The target was a phosphate transport regulator from Bacteroidota.

Target sequence: MAKGILRRILLPKEEKFFPMFEALADYLFQSAEILAKVIDSPNPAGQEESIKQIKQLEKKADDVAHGVFDALDVTFITPFDREDIHQLTSKMDDVLDYINSASQQIKLYQPQKLLPQFTEMMIVIIHGCQQVQIAVKELRNLKNPENITTACVKINELENLADDIYHKLISELFTSEDNAIELIKNKEILETLEQTTDALEDVSDILKTIIIKSA

Starting binder sequence: MSEEVREEDKERVKRFIKRRMKSREDIARALKDAGLDDEEEVLEDLPEVLLEVIERLAGRVSLVDDLDIKKEAAEELAEELFEKWRKVKRE

A model of the two together, with the target as the first chain:
Amino acid sequence: MAKGILRRILLPKEEKFFPMFEALADYLFQSAEILAKVIDSPNPAGQEESIKQIKQLEKKADDVAHGVFDALDVTFITPFDREDIHQLTSKMDDVLDYINSASQQIKLYQPQKLLPQFTEMMIVIIHGCQQVQIAVKELRNLKNPENITTACVKINELENLADDIYHKLISELFTSEDNAIELIKNKEILETLEQTTDALEDVSDILKTIIIKSA
Amino acid sequence: MSEEVREEDKERVKRFIKRRMKSREDIARALKDAGLDDEEEVLEDLPEVLLEVIERLAGRVSLVDDLDIKKEAAEELAEELFEKWRKVKRE
């Protein structure tokens, strides 16, 4: 009698965390794709439904993140380091927060147009979110972390590319935009997109830590 | 193998296990929340179940291949956690 109850309390309960990580990763990817459509529009501020959808995804992600934190409180033994579960969840939520912030800035600032290189930045962000999707699906198999390691390498390469795109865009913005207010609008949104790629690199750093600690 | 390397491997196994356990490490609190803290059957069965769970986790450590070291680490940690539970119950 007591052994059965004790086992139920003390045995690892891994299955509930992984669907939540996967849901977060899916929301990251979905929000990045929608933001890319907003940025590619001839009138990006007029993409009201898409911007609303990104905000809804941010709320869903926040609910899932709270679900992870609640699960940590009631789970005695976790699938990997409890601190890393918390950090992974927080860093993934940050990525979506930045994507939502960029969409809200577009709505608030009403830029006349965004430079074409914003599309290049969104391609990088979408690919980074895809690599996060791959990595979190592989968290069930930490004994064979090759796919997670590969995803982390690709995220780091994407962040380096984003930094190069950022510097080229800043240079072009200051040399080609005569309207100081439009320059500021574009610059602020670009900085938020660059912060998004920094947040993706932070996710890869936590994933690397998880692999090292799980050896 | 030196005694220092052996002790380092045991600590690696223990650290791996502790990272996955609830941060408060208070088995007594978990049992009290479940309403099991005063049952005689719990006192008799807890050491065995603790060891079973901890041995299962020790088996996941890939950087330590020595099964005797894993078993020793698991036994030492299970005893430590059981003694912490007994101490909290007395207080």
């Amino acid at each position: 009698m007591a052994k059965g109850i004790l086992r139920r309390i003390l045995l690892p309960k891994e299955e509930k965390f992984f669907p939540m990580f996967e849901a977060l990763a899916d929301y990251l990817f979905q929000s990045a794709e929608i933001l890319a459509k907003v940025i590619d529009s001839p009138n990006p501020a007029g993409q009201e439904e898409s911007i609303k959808q990104i905000k809804q995804l941010e709320k869903k992600a926040d609910d899932v993140a709270h679900g992870v934190f609640d699960a940590l409180d009631v789970t005695f033994i976790t699938p990997f380091d409890r601190e890393d579960i918390h950090q992974l969840t927080s860093k993934m939520d940050d990525v979506l927060d930045y994507i939502n912030s960029a969409s809200q800035q577009i709505k608030l600032y009403q830029p006349q147009k965004l430079l074409p290189q914003f599309t290049e930045m969104m391609i990088v962000i979408i690919h980074g979110c895809q690599q996060v999707q791959i990595a979190v699906k592989e968290l069930r198999n930490l004994k064979n972390p090759e796919n997670i390691t590969t995803a982390c390498v690709k995220i780091n390469e994407l962040e380096n590319l984003a930094d190069d795109i950022y510097h080229k865009l800043i240079s072009e913005l200051f040399t080609s935009e005569d309207n100081a207010i439009e320059l500021i609008k574009n610059k602020e949104i670009l900085e938020t997109l660059e912060q998004t790629t920094d947040a993706l690199e932070d996710v890869s750093d936590i994933l690397k830590t998880i692999i090292i600690k799980s050896a | 193998m030196s005694e220092e390397v052996r002790e380092e491997d045991k600590e690696r196994v223990k650290r791996f296990i502790k990272r996955r356990m609830k941060s408060r490490e208070d088995i007594a609190r978990a049992l009290k929340d479940a309403g099991l803290d005063d049952e005689e059957e719990v006192l008799e069965d807890l050491p065995e179940v603790l060891l079973e769970v901890i041995e299962r986790l020790a088996g996941r450590v890939s950087l330590v291949d020595d099964l005797d070291i894993k078993k020793e680490a698991a036994e030492e940690l299970a005893e430590e956690l059981f003694e912490k539970w007994r101490k909290v119950k007395r207080e």

All structures and outcomes below were computed by a prediction model, and none was confirmed by experiment.

Round 1 made the mutations Val42Gln/Val53Leu in the binder's third helix. Val42 had no steady target contact, while Val53 nestled against target Leu10, Leu11 and Ile77. The variant came out far behind the starting design in the prediction, and the model could not place it reliably. Leucine may have crowded that hydrophobic patch, though the glutamine could also have been responsible.

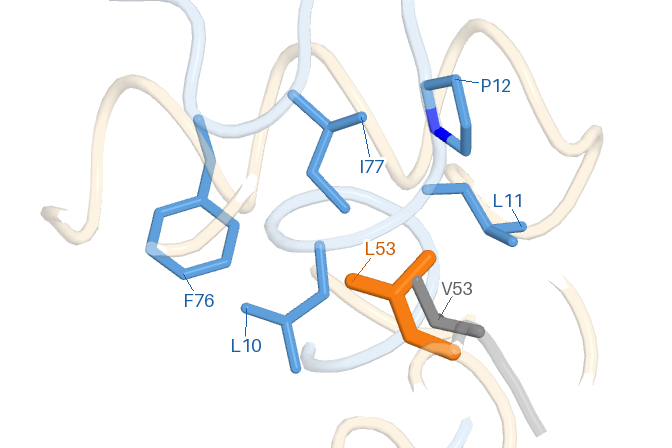
Val53Leu is overlaid on the earlier pose near target Leu10, Leu11 and Ile77, with the old side chain gray, the new one orange and target residues blue. The close-ups each come from a single predicted structure, whose polar contacts are dashed; only those that persist from model to model count as bonds in the text.

Round 2 changed two binder loops with Met21Glu/Val61Thr. Met21 had rested on target Phe76, and Val61 had grazed target Ala215. The modelled interaction got much stronger, and this became the working design. Glu21 only brushed the target, whereas Thr61 settled against target Ser214. Threonine, shaped like valine but bearing a hydroxyl, plausibly suited that polar neighbor, although neither mutation was tested alone.

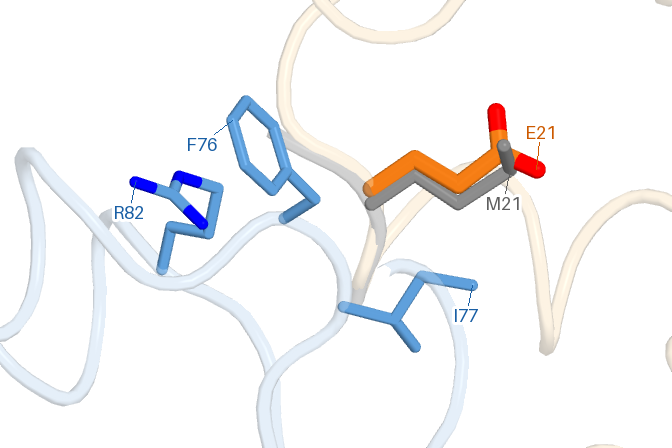
Met21Glu is shown with target Phe76, Ile77 and Arg82.

Round 3 tried Arg20Lys/Arg60Lys. Arg20, in the first helix, lay along target Thr78, Pro79 and Phe80 amid a network of hydrogen bonds. Arg60, in the third, formed a salt bridge with target Glu14. By the model, the variant was far less likely to bind, and no dependable complex emerged. Both charges were preserved, so arginine's reach or hydrogen bonding probably mattered at one site at least.

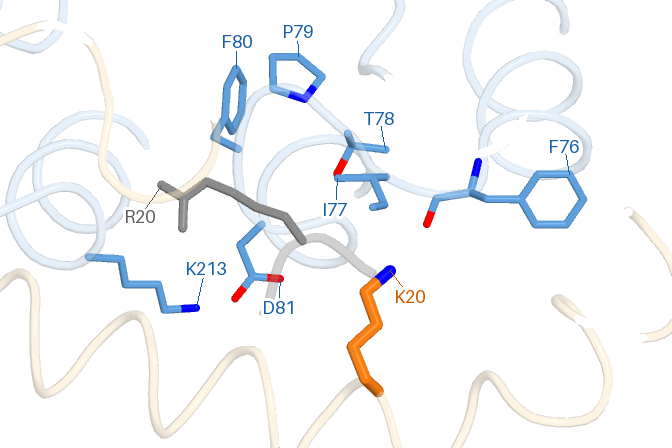
Arg20Lys is overlaid on the earlier pose beside target Thr78, Pro79, Phe80 and Asp81.

Round 4 introduced Glu21Met/Ser62Asn at loop positions with only glancing contacts, Glu21 near target Phe76, Ile77 and Arg82, and Ser62 near target Lys143 and Ser214. The result was superior by the score and became the working design. Met21 now leaned on target Ile77, while Asn62 met target Lys143 and hydrogen-bonded to its backbone. The restored hydrophobic contact, asparagine's longer polar reach, or both could have helped.

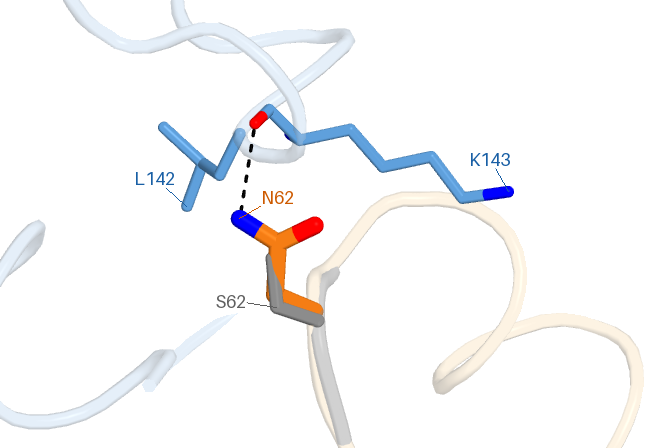
Ser62Asn appears beside target Leu142 and Lys143.

Round 5 tested Arg60Lys/Lys84Glu. Besides pairing with target Glu14, Arg60 made backbone hydrogen bonds with target Leu142 and Lys143. Lys84, in the fourth helix, had no lasting target contact. This variant came out ahead in the prediction and was adopted as the working design. Lys60 kept the salt bridge and backbone bonds, and Glu84 stayed off the interface, so the contacts did not explain the gain. Lysine's acceptance here pointed to Arg20Lys as the likelier problem in round 3.

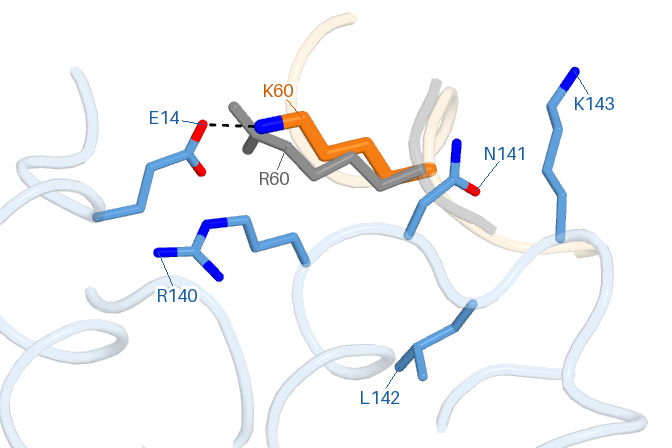
Arg60Lys is shown with target Glu14, Leu142 and Lys143.

Round 6 made Leu57Phe/Leu63Ile. Leu57, in the third helix, sat against target Pro12 and Pro79, and loop residue Leu63 skimmed target Ser214 and Ala215. The modelled interaction got much weaker. Phe57 contacted target Ile77, Thr78 and Pro79, and Ile63 gained a backbone bond to target Ser214, but binder positions 53, 56 and 57 all lost touch with target Pro12. The bulky ring may have shifted the helix.

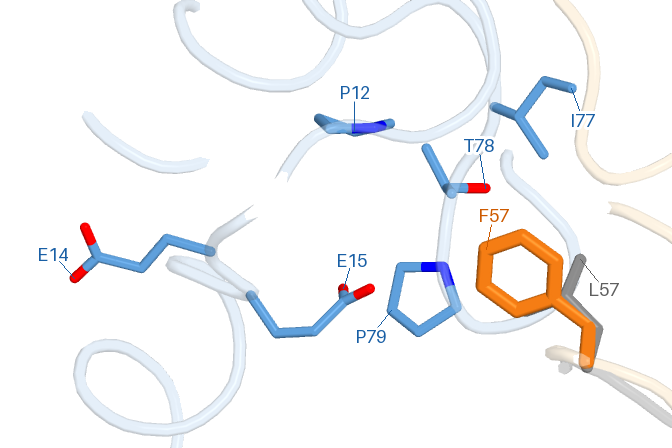
Leu57Phe is drawn among target Pro12, Ile77, Thr78 and Pro79.

Round 7 paired the loop mutations Lys22Asp/Leu63Tyr. Lys22 had formed a salt bridge with target Asp73 and lain against target Thr75, Phe76 and Arg82, while Leu63 was only marginally engaged. By the score, the pair was far inferior. Tyr63 reached target Ala215, but Asp22 held only target Phe76, and binder Arg19 lost its links to target Asp81 and Arg82. Placing a negative charge near the target's Asp73 was the likely cost.

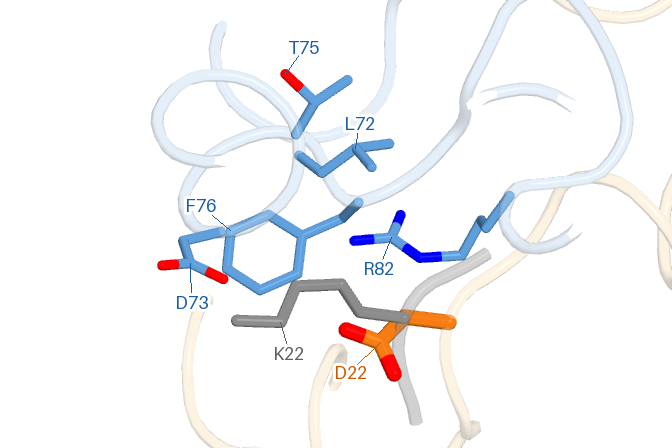
Lys22Asp is shown with target Asp73, Thr75, Phe76 and Arg82.

Round 8 brought Leu31Ala/Asp45Val. Leu31, in the second helix, touched target Leu6 and Ile9, and Asp45, in the third, contacted target Lys3 and hydrogen-bonded to its backbone. The variant came out about level in the prediction and was not kept. Ala31 scarcely reached target Ile9, and Val45 stayed against target Lys3 without the bond, suggesting that the lost interactions contributed little.

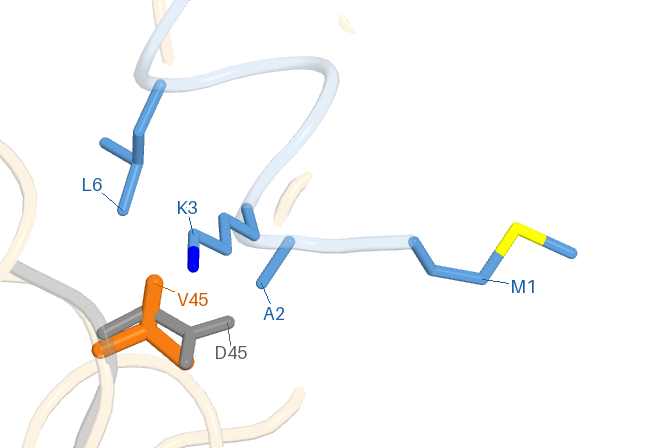
Asp45Val appears near target Ala2, Lys3 and Leu6.

Round 9 tried Ala30Gly/Asp45Asn, changing the same aspartate and a second-helix alanine that rested on target Ile9 and Phe76. The modelled interaction was essentially unchanged, and the working design stood. Gly30 made only faint contact, while Asn45 touched target Lys3 without the backbone bond. Position 45 again seemed not to need its charge.

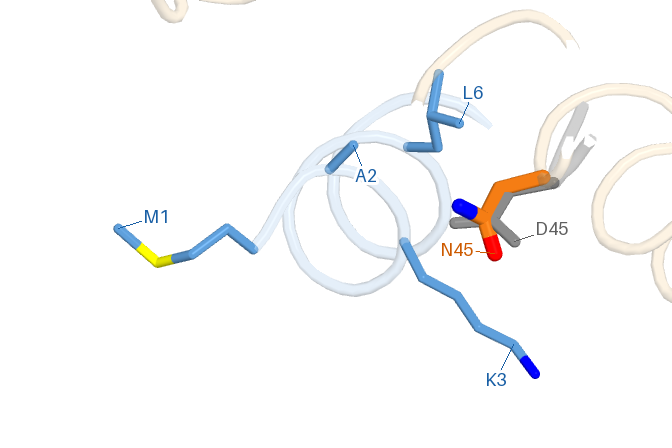
Asp45Asn appears near target Ala2, Lys3 and Leu6.

Round 10 tested Arg20Asn/Lys60Arg. In the working design, Arg20 lay along the target loop around Thr78 and formed a salt bridge with target Asp81, as Lys60 did with target Glu14. The variant was less likely to bind, by the model. Asn20 still hydrogen-bonded to the loop and Arg60 touched target Arg140, but neither made a salt bridge. Since Arg60 had served in earlier designs, the short, neutral asparagine was the stronger suspect, though the reversion may have contributed.

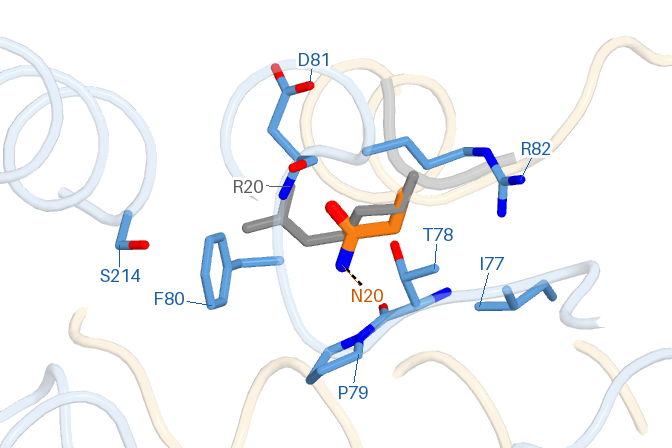
Arg20Asn is shown with target Thr78, Phe80 and Asp81.

Round 11 altered the third helix with Leu46Thr/Lys60Met. Leu46 had pressed against target Leu6, and Lys60 had paired with target Glu14. In the prediction this design fell far behind, with no trustworthy placement on the target. A smaller hydrophobic surface at 46 and the missing charge at 60 were both plausible causes.

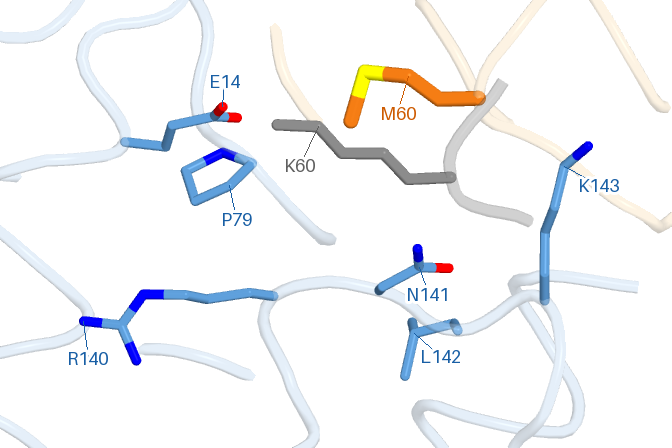
Lys60Met is overlaid on the earlier pose near target Glu14, Leu142 and Lys143.

Round 12 used Arg20Phe/Lys60Gln to replace the binder's partners for target Asp81 and Glu14. The modelled interaction became far weaker. Phe20 kept backbone bonds to target Thr78 and lay against target Pro79 and Phe80, while Gln60 retained only a backbone bond to target Lys143. Salt bridges disappeared at both positions, and at binder Arg19 and Lys22 too. Aromatic packing apparently could not replace that charge pairing.

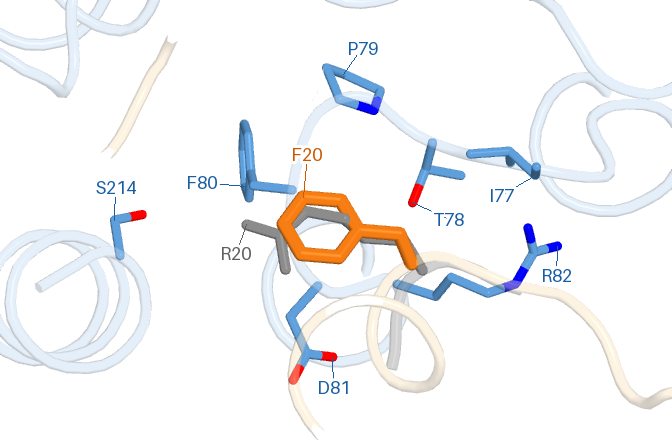
Arg20Phe is drawn with target Thr78, Pro79, Phe80 and Asp81.

Round 13 introduced Met21Tyr/Glu41Phe. Met21 had contacted target Ile77, and Glu41, in the third helix, target Ala2. The outcome was greatly inferior by the score. Tyr21 still met target Ile77 and Phe41 hardly reached target Ala2, while binder Arg19 and Arg20 lost their salt bridges to target Asp81. The rigid tyrosine may have disturbed its neighbors, though its effect could not be separated from that of Phe41.

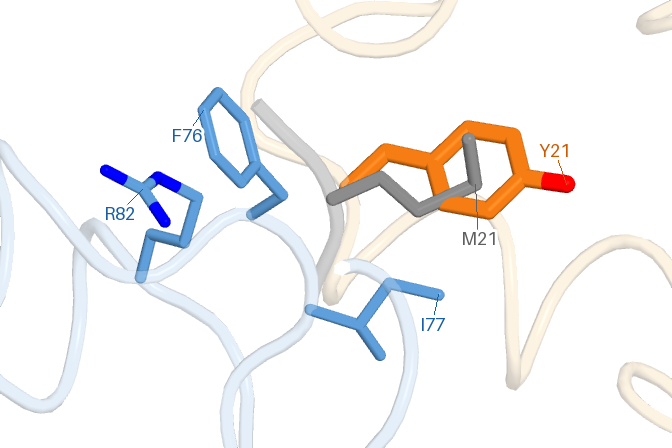
Met21Tyr is shown with target Phe76, Ile77 and Arg82.

Round 14 made Lys60Phe/Leu81Gln, replacing the lysine paired with target Glu14 and a fourth-helix leucine that just brushed target Leu10. By the model, binding became far less likely, and the arrangement of the complex was uncertain. Phenylalanine could not supply the salt bridge, and a polar residue at 81 may have loosened the binder's own packing.

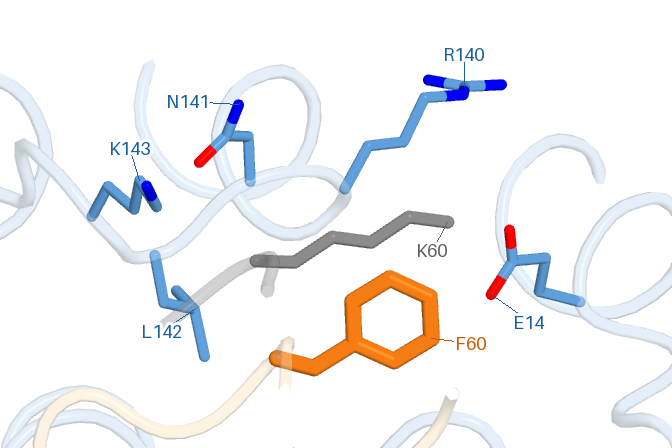
Lys60Phe is overlaid on the earlier pose near target Glu14, Leu142 and Lys143.

Round 15 tried Leu31Trp/Leu46Asn. Both leucines had touched target Leu6, and Leu31 also met target Ile9. The variant came out far behind in the prediction and could not be positioned with confidence. Tryptophan may have been too large, but the parallel with round 11 suggested that a polar residue at 46 suited this hydrophobic face poorly.

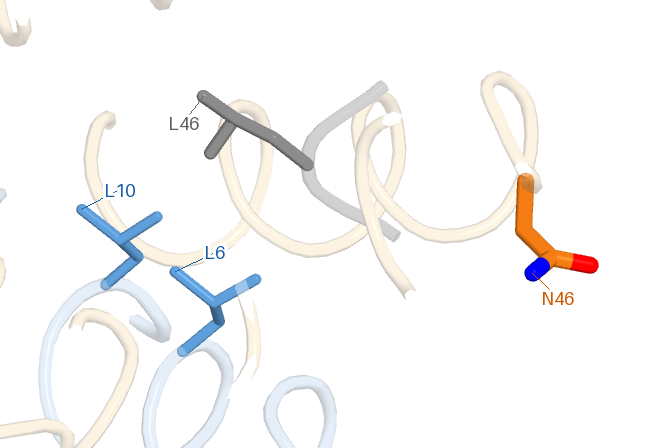
Leu46Asn is overlaid on the earlier pose beside target Leu6 and Leu10.

Round 16 tested Phe16Thr/Leu36Met. Phe16, in the first helix, lightly touched target Lys213 and Ser214, while loop residue Leu36 covered target Ala2, Ile5 and Leu6. The modelled interaction got weaker. Met36 kept the same partners and Thr16 grazed target Asp81, but binder Arg20 and Leu57 lost packing against target Thr78 and Pro79, respectively. Perhaps the phenylalanine had braced that part of the interface.

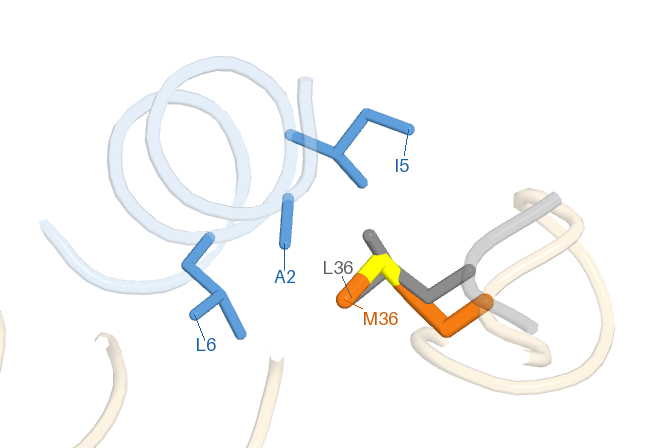
Leu36Met is shown with target Ala2, Ile5 and Leu6.

Round 17 combined Thr61Val/Leu81Val. Thr61 had hydrogen-bonded to the backbone of target Ser214, and Leu81 had faintly contacted target Leu10. The combination was inferior by the score. Val61 remained against target Ser214 but lacked a hydroxyl for the bond, and Val81 had no steady contact. Together with round 2, this suggested that threonine's hydroxyl was useful, although neither round isolated it.

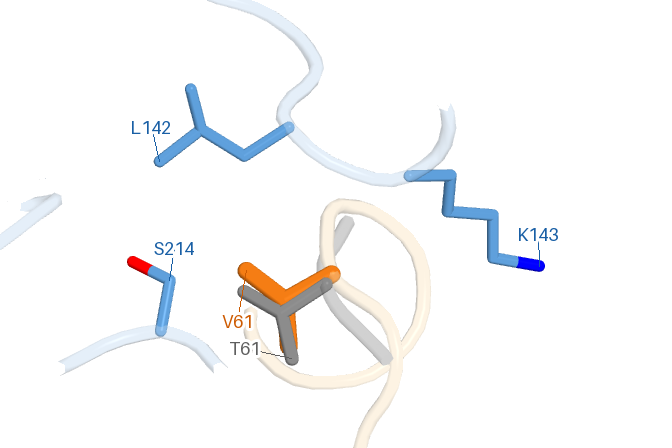
Thr61Val appears with target Leu142, Lys143 and Ser214.

Round 18 made Arg19Lys/Leu36Phe. Arg19, in the first helix, had formed a salt bridge with target Asp81, and Leu36 had rested on target Ala2, Ile5 and Leu6. This variant came out behind in the prediction. Lys19 still touched target Asp81 but lost the bridge. Phe36 kept leucine's partners, while binder Leu31 parted from target Leu6 and Ile9. Lysine's shorter reach or crowding by the ring could each have contributed.

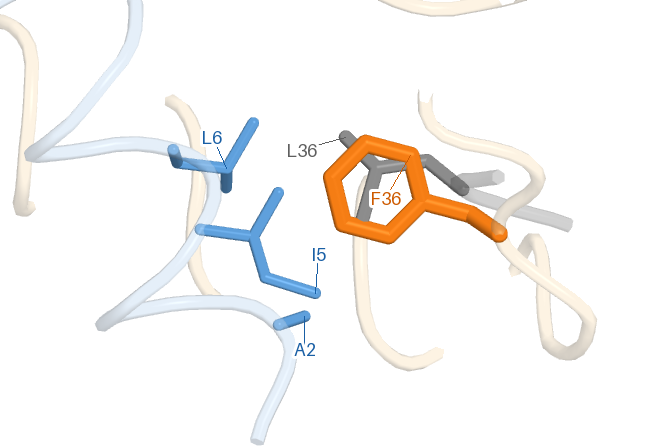
Leu36Phe is shown with target Ala2, Ile5 and Leu6.

The best design overall was the working design from round 5. It carried Arg60Lys/Val61Thr/Ser62Asn/Lys84Glu, and its modelled interaction was far stronger than that of the starting binder.

Final sequence: MSEEVREEDKERVKRFIKRRMKSREDIARALKDAGLDDEEEVLEDLPEVLLEVIERLAGKTNLVDDLDIKKEAAEELAEELFEEWRKVKRE

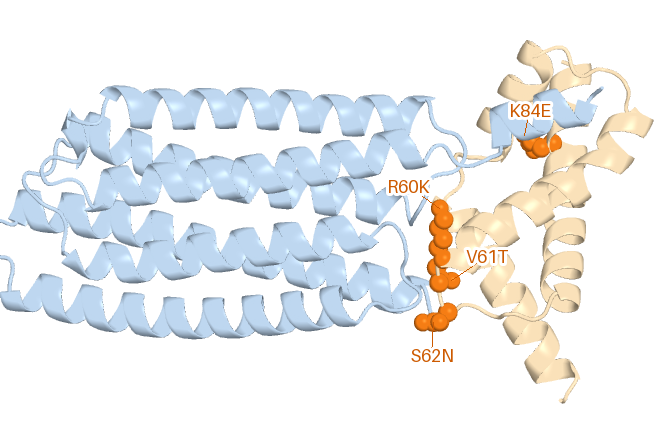
The whole final complex is shown with the target pale blue, the binder pale orange and the side chains that differ from the start as orange spheres.

Because mutations came in pairs, preferences at single positions remained inferences. The predictions favored positive binder side chains facing the target's acids: arginines at 19 and 20 for Asp81, lysine at 22 for Asp73, and lysine, or possibly arginine, at 60 for Glu14. They also favored small polar residues, threonine at 61 and asparagine at 62, that could hydrogen-bond to the target backbone at Ser214 and Lys143.

Against the target's hydrophobic Leu6, Leu10, Leu11, Pro12, Ile77 and Pro79, the predictions favored moderately sized nonpolar side chains, namely binder Met21, Leu36, Leu46, Val53 and Leu57. Binder positions 30 and 31 tolerated smaller residues, and 45 tolerated neutral ones. By the model, the changes to avoid were aromatic rings at 21, 31, 36 or 57, polar residues at 46, replacement of the arginine at 19 or 20 even by lysine, and loss of the positive charge at 22 or 60.